# A nanobody against the loops of a phage methyltransferase

The surface covered by this nanobody consisted mostly of loops, with a short stretch of helix and a little strand. It offered acidic side chains, accessible backbone groups, and a nonpolar patch formed by a proline and a tryptophan. The target was a phage N-6-adenine-methyltransferase from Spirabiliibacterium.

Target sequence: MKAGKSIKLKPKDYWSTPRDVFKGIERITSLRFELDACANAQNTKCSQFITEQQNTLATEWGRNRAVFMNPPYSKPLPFVERAIRARDEEDCNVAVLLNADTSTRWFNLIAEHAQEIFFITQGRVAFLDYRTGKAIRRNNRPQLIACFYNDSHKPWLDGQVTHYIPLKELINA

Starting nanobody (VHH) sequence: EVQLVESGGGLVQAGESLRLSCAASGSIASMRIAGWYRQPPGKQREGVAAITRRGTLVYAESVKGRFAISKANAKNTVYLQMNSLRPEDTAVYYCKVIRKVKSYWGQGTQVTVSS

Modelled complex:
């Protein structure tokens, strides 16, 4: 029973994913995302989304959906756990955009459970302040994309696959 | 560590059938995916058929309608029924299972289909 716990959020936790990054993630995962698991009406990348008040940790995501999540970075562990549960119990395909901090407990979960991991190299994601629409100049951290696929998506992957993708290649359309 | 032992390979004529078996040393019911790959002479290893924990079946286009994968969880065994065999099906066939995110492979069994 892990539902219902609220995470105290910081201003950085409201940073929004750039559209070109979101589209890049759809391309490399071969997914078309149906749900934005951590969003609001102003910053959502999907027509369906889950707000802070609805609490993605306590809300069902729906069965067999493609889900994008840019969770709060101040305490990522419960959100990584929720993504794994969505894959395992709801048959979802989930892509999670996170800091590339390999020394953390939540990264250990990614290493143990993700089908694909994309480390973004040669640049940092230029997150947006959803309140102003303007780019955040001070992202000091590199990002990765952790992918938790159900059994039907990319079934021929040989176990876990790790990639290094330059930011320019990710966002180039 | 999961050990896998394939059996059932051999020499057959085109149009005939073979059934491959893969016995696992651990519980196959908990494996995320179990399946068969093959390596034709001089070519790279390629996927043939897979069965997920929940029973979803995946086939390579070249074998759809001719091959059928199944598993018996109580026997920790994965099967590949190969019907209407063709010379191009000639290959070493490998069993593979995925436990969590790690792959485990068998040693392979030779299937040779003569015309």
């Amino acid at each position: 029973m892990k539902a219902g716990k609220s995470i105290k959020l910081k201003p950085k936790d409201y940073w929004s994913t750039p559209r070109d990054v979101f589209k890049g993630i759809e391309r490399i995962t071969s997914l078309r995302f149906e749900l934005d698991a951590c969003a609001n009406a102003q910053n959502t990348k999907c027509s369906q989304f889950i707000t802070e008040q609805q609490n993605t940790l306590a809300t069902e995501w729906g069965r067999n959906r493609a889900v994008f999540m840019n969770p709060p970075y101040s305490k990522p562990l419960p959100f990584v756990e929720r993504a794994i549960r969505a894959r395992d119990e709801e048959d979802c395909n989930v892509a999670v955009l996170l800091n590339a901090d390999t020394s953390t407990r939540w990264f250990n979960l990614i290493a143990e459970h993700a089908q694909e991991i994309f480390f973004i190299t040669q640049g940092r994601v230029a997150f947006l302040d959803y309140r102003t629409g303007k780019a955040i100049r001070r992202n000091n951290r590199p990002q990765l994309i952790a992918c938790f696929y159900n059994d039907s998506h990319k079934p021929w992957l040989d176990g876990q696959v790790t990639h290094y993708i330059p930011l320019k290649e990710l966002i180039n359309a | 560590e999961v050990q896998l032992v394939e059996s059932g390979g051999g020499l057959v004529q085109a149009g005939e059938s073979l059934r491959l078996s893969c016995a696992a040393s651990g519980s196959i019911a908990s494996m995320r995916i179990a399946g068969w790959y093959r390596q034709p002479p001089g070519k790279q290893r390629e996927g043939v058929a897979a069965i997920t924990r929940r029973g979803t079946l995946v086939y390579a286009e070249s074998v759809k309608g001719r091959f059928a994968i199944s598993k018996a969880n109580a026997k920790n065994t994965v099967y590949l029924q190969m019907n209407s065999l063709r010379p191009e099906d000639t290959a070493v066939y490998y069993c593979k299972v995925i436990r969590k995110v790690k792959s485990y492979w068998g040693q392979g069994t030779q299937v040779t289909v003569s015309s």

All structures, and all judgments of whether a mutation helped, hurt or left binding unchanged, came from computation rather than measurement. Residues are numbered sequentially along each chain, not by an antibody scheme.

In the starting model, the nanobody's binding loops CDR1 and CDR2 met target D151, and CDR2 also reached D91, P155 and W156. CDR3 lay against target E112, H113 and the stretch from L157 to Q160, while framework residues touched target W156 and D158. Each variant was built on the current lead, meaning the best design so far, and compared with it. All mutations were in the nanobody.

## CDR1 and CDR2, from target D91 to W156

T56->K + V58->L was predicted to be neutral, and the starting design remained the current lead. Binder T56 had only grazed target S152, whereas lysine lay against it and formed a hydrogen bond. Binder V58 had rested on target P155 and W156, but leucine kept only P155. A gain may have offset a loss, or neither mutation may have mattered much.

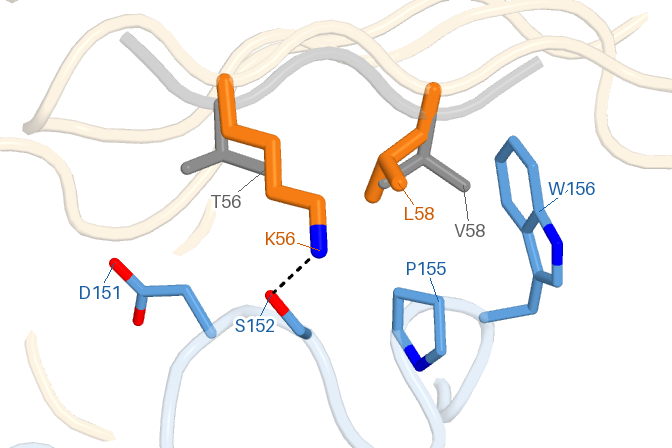
T56->K + V58->L near target D151, S152, P155 and W156, with old side chains in gray, new ones in orange and target residues in blue. In every panel, a dashed line is a polar contact in that particular model; the discussion ignores those that don't recur across predictions.

With R54->I, predicted binding was weaker. In CDR2, R54 had formed a salt bridge with target D91, a pairing of opposite charges that isoleucine cannot make. The variant could not be placed reliably on the target, so the loss of that attraction was a plausible cause rather than a demonstrated one.

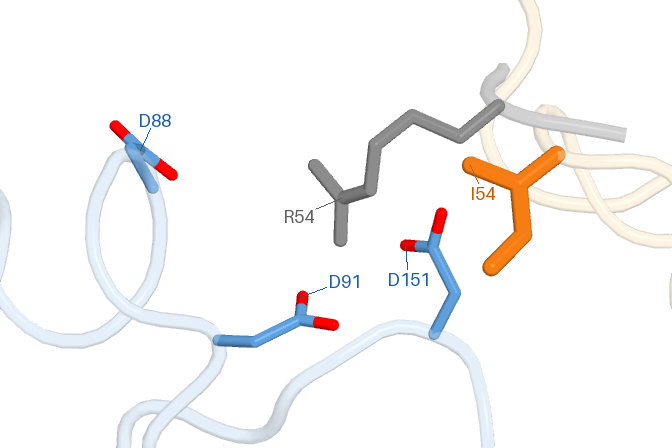
R54->I with target D88, D91 and D151.

R32->A + R53->K ranked far lower. Binder R32, in CDR1, had lain against target D151, formed a salt bridge with it and hydrogen-bonded to the backbone of Y149. Binder R53, in CDR2, had only brushed target D88 and D151. The new geometry was uncertain. Alanine could not replace the interactions of R32, which made that mutation a natural suspect, but the pair did not separate the two effects.

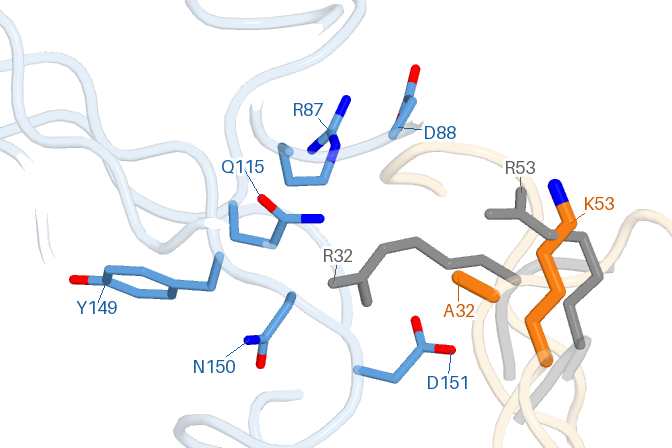
R32->A + R53->K with target R87, D88, Y149 and D151.

The calculation disfavored T52->V. In CDR2, T52 had sat against target D151, and no dependable arrangement emerged for valine. The two side chains are similar in shape, but valine has a methyl group where threonine has a hydroxyl. A polar group may have been the better neighbor for an aspartate, although the starting model showed no hydrogen bond between them.

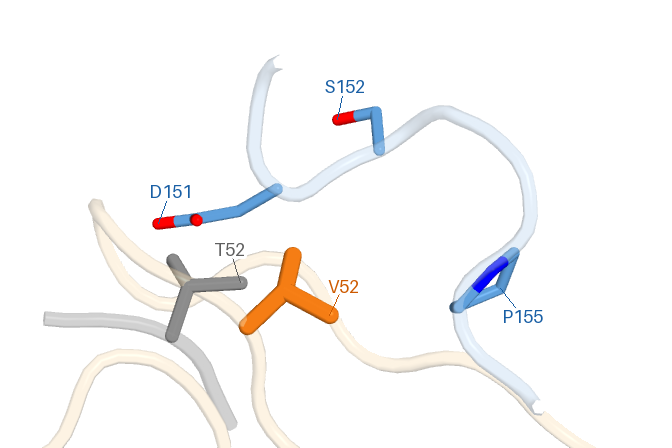
T52->V with target D151, S152 and P155.

R54->K was predicted to be beneficial, and this variant became the current lead. Lysine preserved the salt bridge to target D91, although it sat near the positive charge of target R63. Elsewhere, a similar close approach between binder R32 and target R87 disappeared. Taken with the isoleucine result, this suggested that position 54 needed a positive charge. The contacts did not clearly explain the preference for lysine, since one potential repulsion had replaced another.

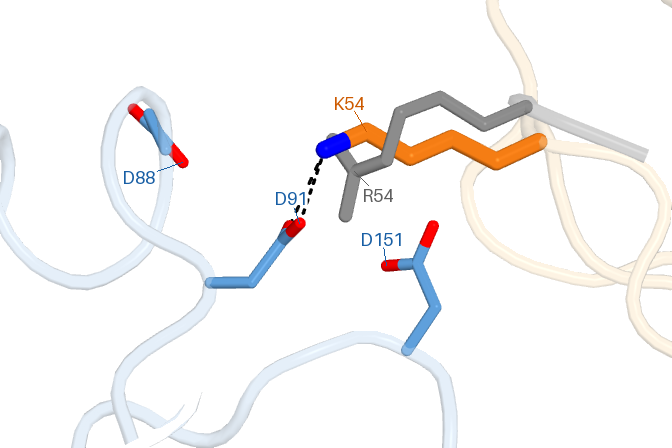
R54->K with target D88, D91 and D151.

## CDR3 along the target's backbone and helix

K96->R + V101->I ranked higher, and both CDR3 mutations were carried forward. Binder K96 had made a hydrogen bond to the backbone of target L157 and a salt bridge to D158. Arginine, whose broad tip can donate hydrogen bonds in several directions, engaged the backbones of both P155 and L157 but lacked the salt bridge.

Binder I101 kept valine's contacts with target E112, H113 and Q160, including a backbone-to-backbone hydrogen bond with Q160. Its extra carbon may have filled the space better, but either mutation, or both, could have produced the gain.

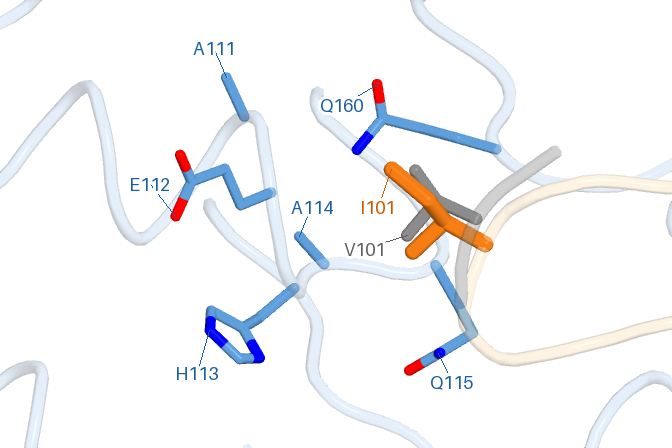
V101->I with target A111 through Q115 and Q160.

## Around target D151 and P155

Predicted binding was much weaker with R53->G. In the current lead, binder R53 now formed a salt bridge with target D151, a closer engagement than at the start. Glycine, having no side chain, hardly reached the aspartate. The missing charge was the simplest explanation, and added flexibility in CDR2 may have contributed.

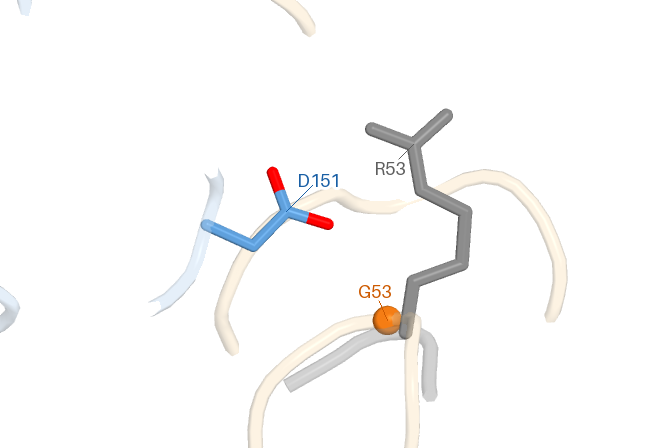
R53->G with target D151.

I33->A + K54->S was strongly disfavored by the calculation, which gave no trustworthy placement for the variant. Binder I33, in CDR1, had leaned on target P155, and binder K54 had paired with target D91. Alanine offered less nonpolar surface to the proline ring, while serine offered no charge to the aspartate. Either loss could have mattered, and removing the positive charge near target R63 was evidently not enough to compensate.

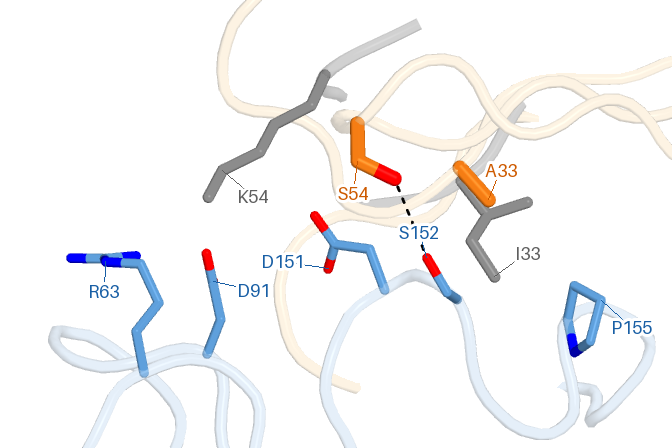
I33->A + K54->S with target R63, D91, D151 and P155.

V58->F gave stronger predicted binding and joined the current lead. At this CDR2 position, valine had contacted target P155 and W156, whereas phenylalanine covered S152 and P155. Binder R96 also gained a salt bridge to target D158. Aromatic rings often pack well against proline, and the broad ring may have suited this patch better than the smaller valine. Leucine, tried earlier alongside T56->K, had also given up W156, but without itself extending to S152.

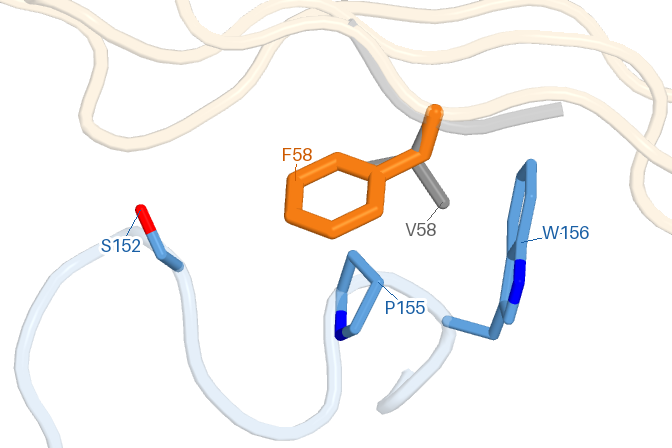
V58->F with target S152, P155 and W156.

R53->V was predicted to be highly deleterious. Valine made only glancing contact with target D151 where arginine had formed a salt bridge, and the bridge between binder R96 and target D158 was lost as well. Flexible glycine and constrained valine had now fared similarly, pointing to arginine's charge and reach, more than loop flexibility, as the important properties.

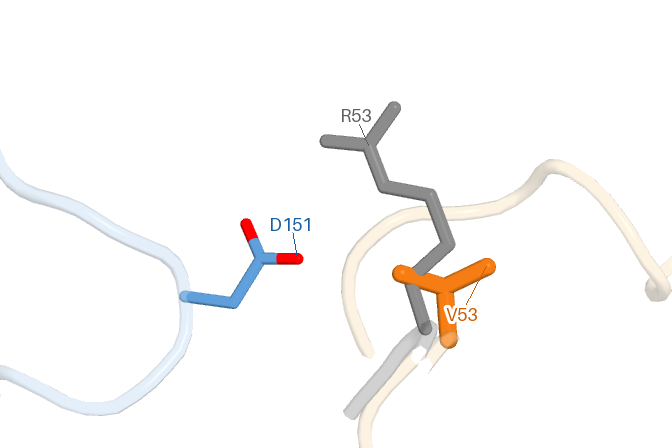
R53->V with target D151.

The R32->Y variant ranked far below the current lead. Tyrosine retained the hydrogen bond to the backbone of target Y149 and lay against N150 and D151, where arginine had touched Q115 and D151. Being uncharged, it formed no salt bridge with D151. The bridges from binder R53 to target D151 and from binder R96 to target D158 also vanished. Packing and hydrogen bonding apparently could not substitute for charge here, and the disturbance extended beyond the mutated residue.

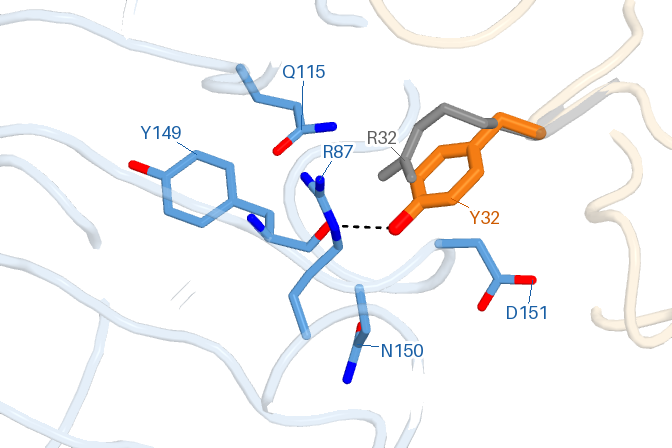
R32->Y with target Q115, Y149, N150 and D151.

## The target loop from W156 to G159

R96->A weakened predicted binding greatly. Binder R96 had held the backbones of target P155 and L157 and paired with D158, whereas alanine made no lasting contact. Hydrogen bonds from binder R32 and Y37 to the backbones of target Y149 and W156, respectively, also disappeared, as did the packing of binder S103 against target D158. A new contact between binder F58 and target W156 did not compensate. The long, hydrogen-bonding side chain seemed to help seat the whole loop against the nanobody.

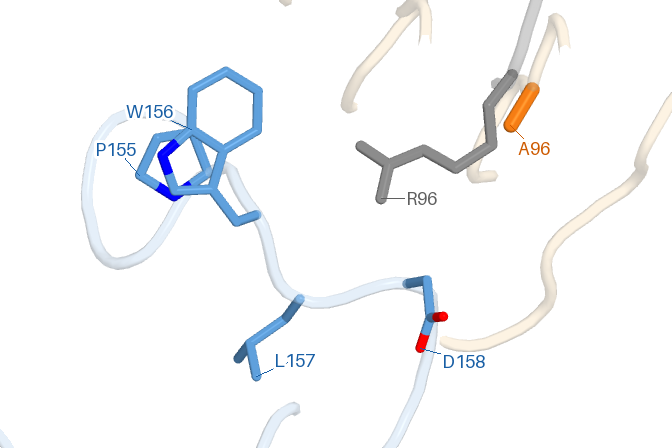
R96->A with target P155, W156, L157 and D158.

The calculation heavily disfavored S103->V. In CDR3, S103 had both touched target D158 and hydrogen-bonded to it, but valine kept only the packing. Framework residue W105 lost its own hydrogen bond and packing with D158, and binder R32 lost its bond to the backbone of target Y149. Replacing a small hydroxyl-bearing side chain with a branched nonpolar one probably deprived the aspartate of polar partners and crowded its surroundings.

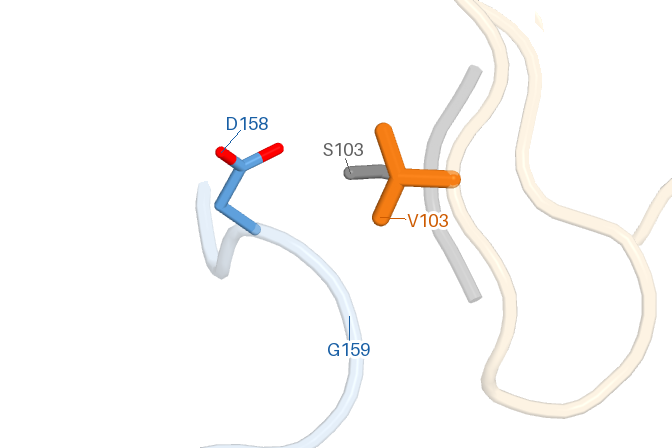
S103->V with target D158 and G159.

I98->V left predicted binding about the same and was not carried forward. Binder I98, in CDR3, had only skimmed target L157, D158 and G159, and valine still skimmed L157 and G159. Binder S103 gained a hydrogen bond to the backbone of target G159, while binder R96 lost its salt bridge to target D158. Such a lightly engaged position appeared to tolerate a small trim, with the changes elsewhere perhaps balancing out.

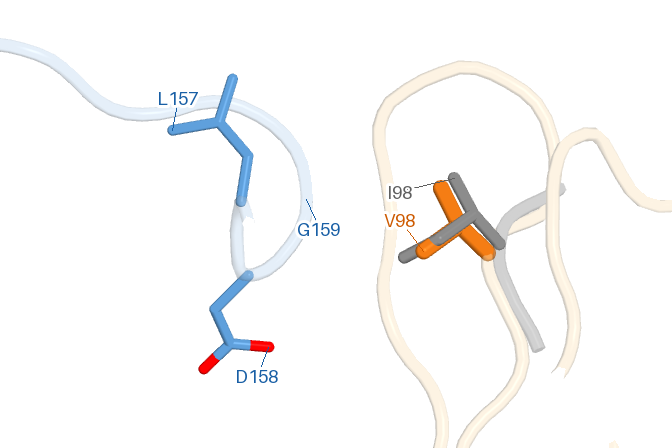
I98->V with target L157, D158 and G159.

A50->M ranked much lower. Binder A50, in CDR2, had sat against target W156, and methionine reached both W156 and P155. However, framework residue Y37 lost its packing against W156. The longer side chain probably intruded on space that had let the two aromatic residues meet, so extra contact at the mutated position came at a neighbor's expense.

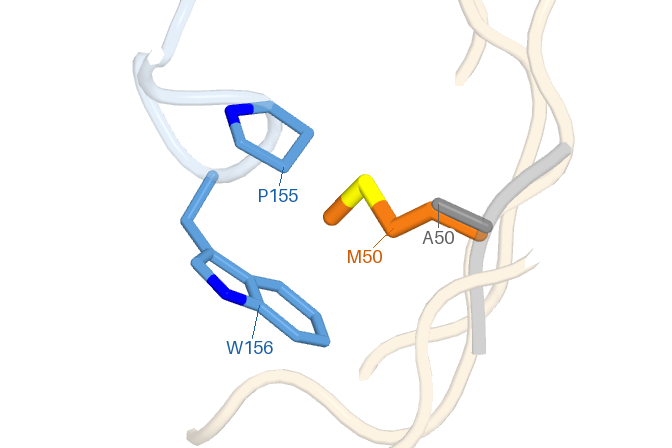
A50->M with target P155 and W156.

## The interface as a whole

The best design carried R54->K + V58->F + K96->R + V101->I. It ranked far higher than the starting nanobody, and its interface was predicted with confidence.

Final nanobody sequence: EVQLVESGGGLVQAGESLRLSCAASGSIASMRIAGWYRQPPGKQREGVAAITRKGTLFYAESVKGRFAISKANAKNTVYLQMNSLRPEDTAVYYCRVIRKIKSYWGQGTQVTVSS

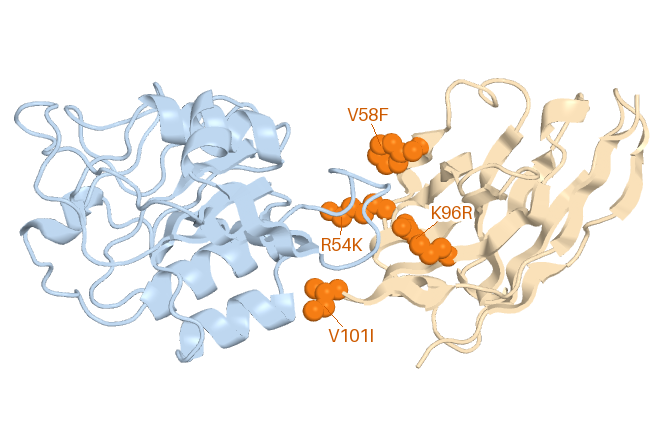
The final complex, with the target in pale blue, the nanobody in pale orange and the side chains that differ from the start as orange spheres.

The predictions favored a binder that met the target's aspartates with positive or polar side chains. That meant arginines at binder positions 32 and 53 for target D151, lysine at 54 for target D91, and a small hydrogen-bond donor, serine, at 103 for target D158. At position 96, they favored a long, positive side chain able to bond to the target's loop backbone. Arginine served there in the best design, although its benefit over lysine was never separated from that of isoleucine at 101, beside target E112, H113 and Q160.

Around target P155 and W156, the preferred size depended on position. The predictions favored an aromatic ring at binder position 58 but a small residue at 50, apparently leaving room for framework Y37 to meet the tryptophan. They disfavored removing the positive charges at binder positions 32, 53, 54 or 96, replacing the hydroxyl-bearing residues at 52 or 103 with nonpolar valine, and adding bulk at 50.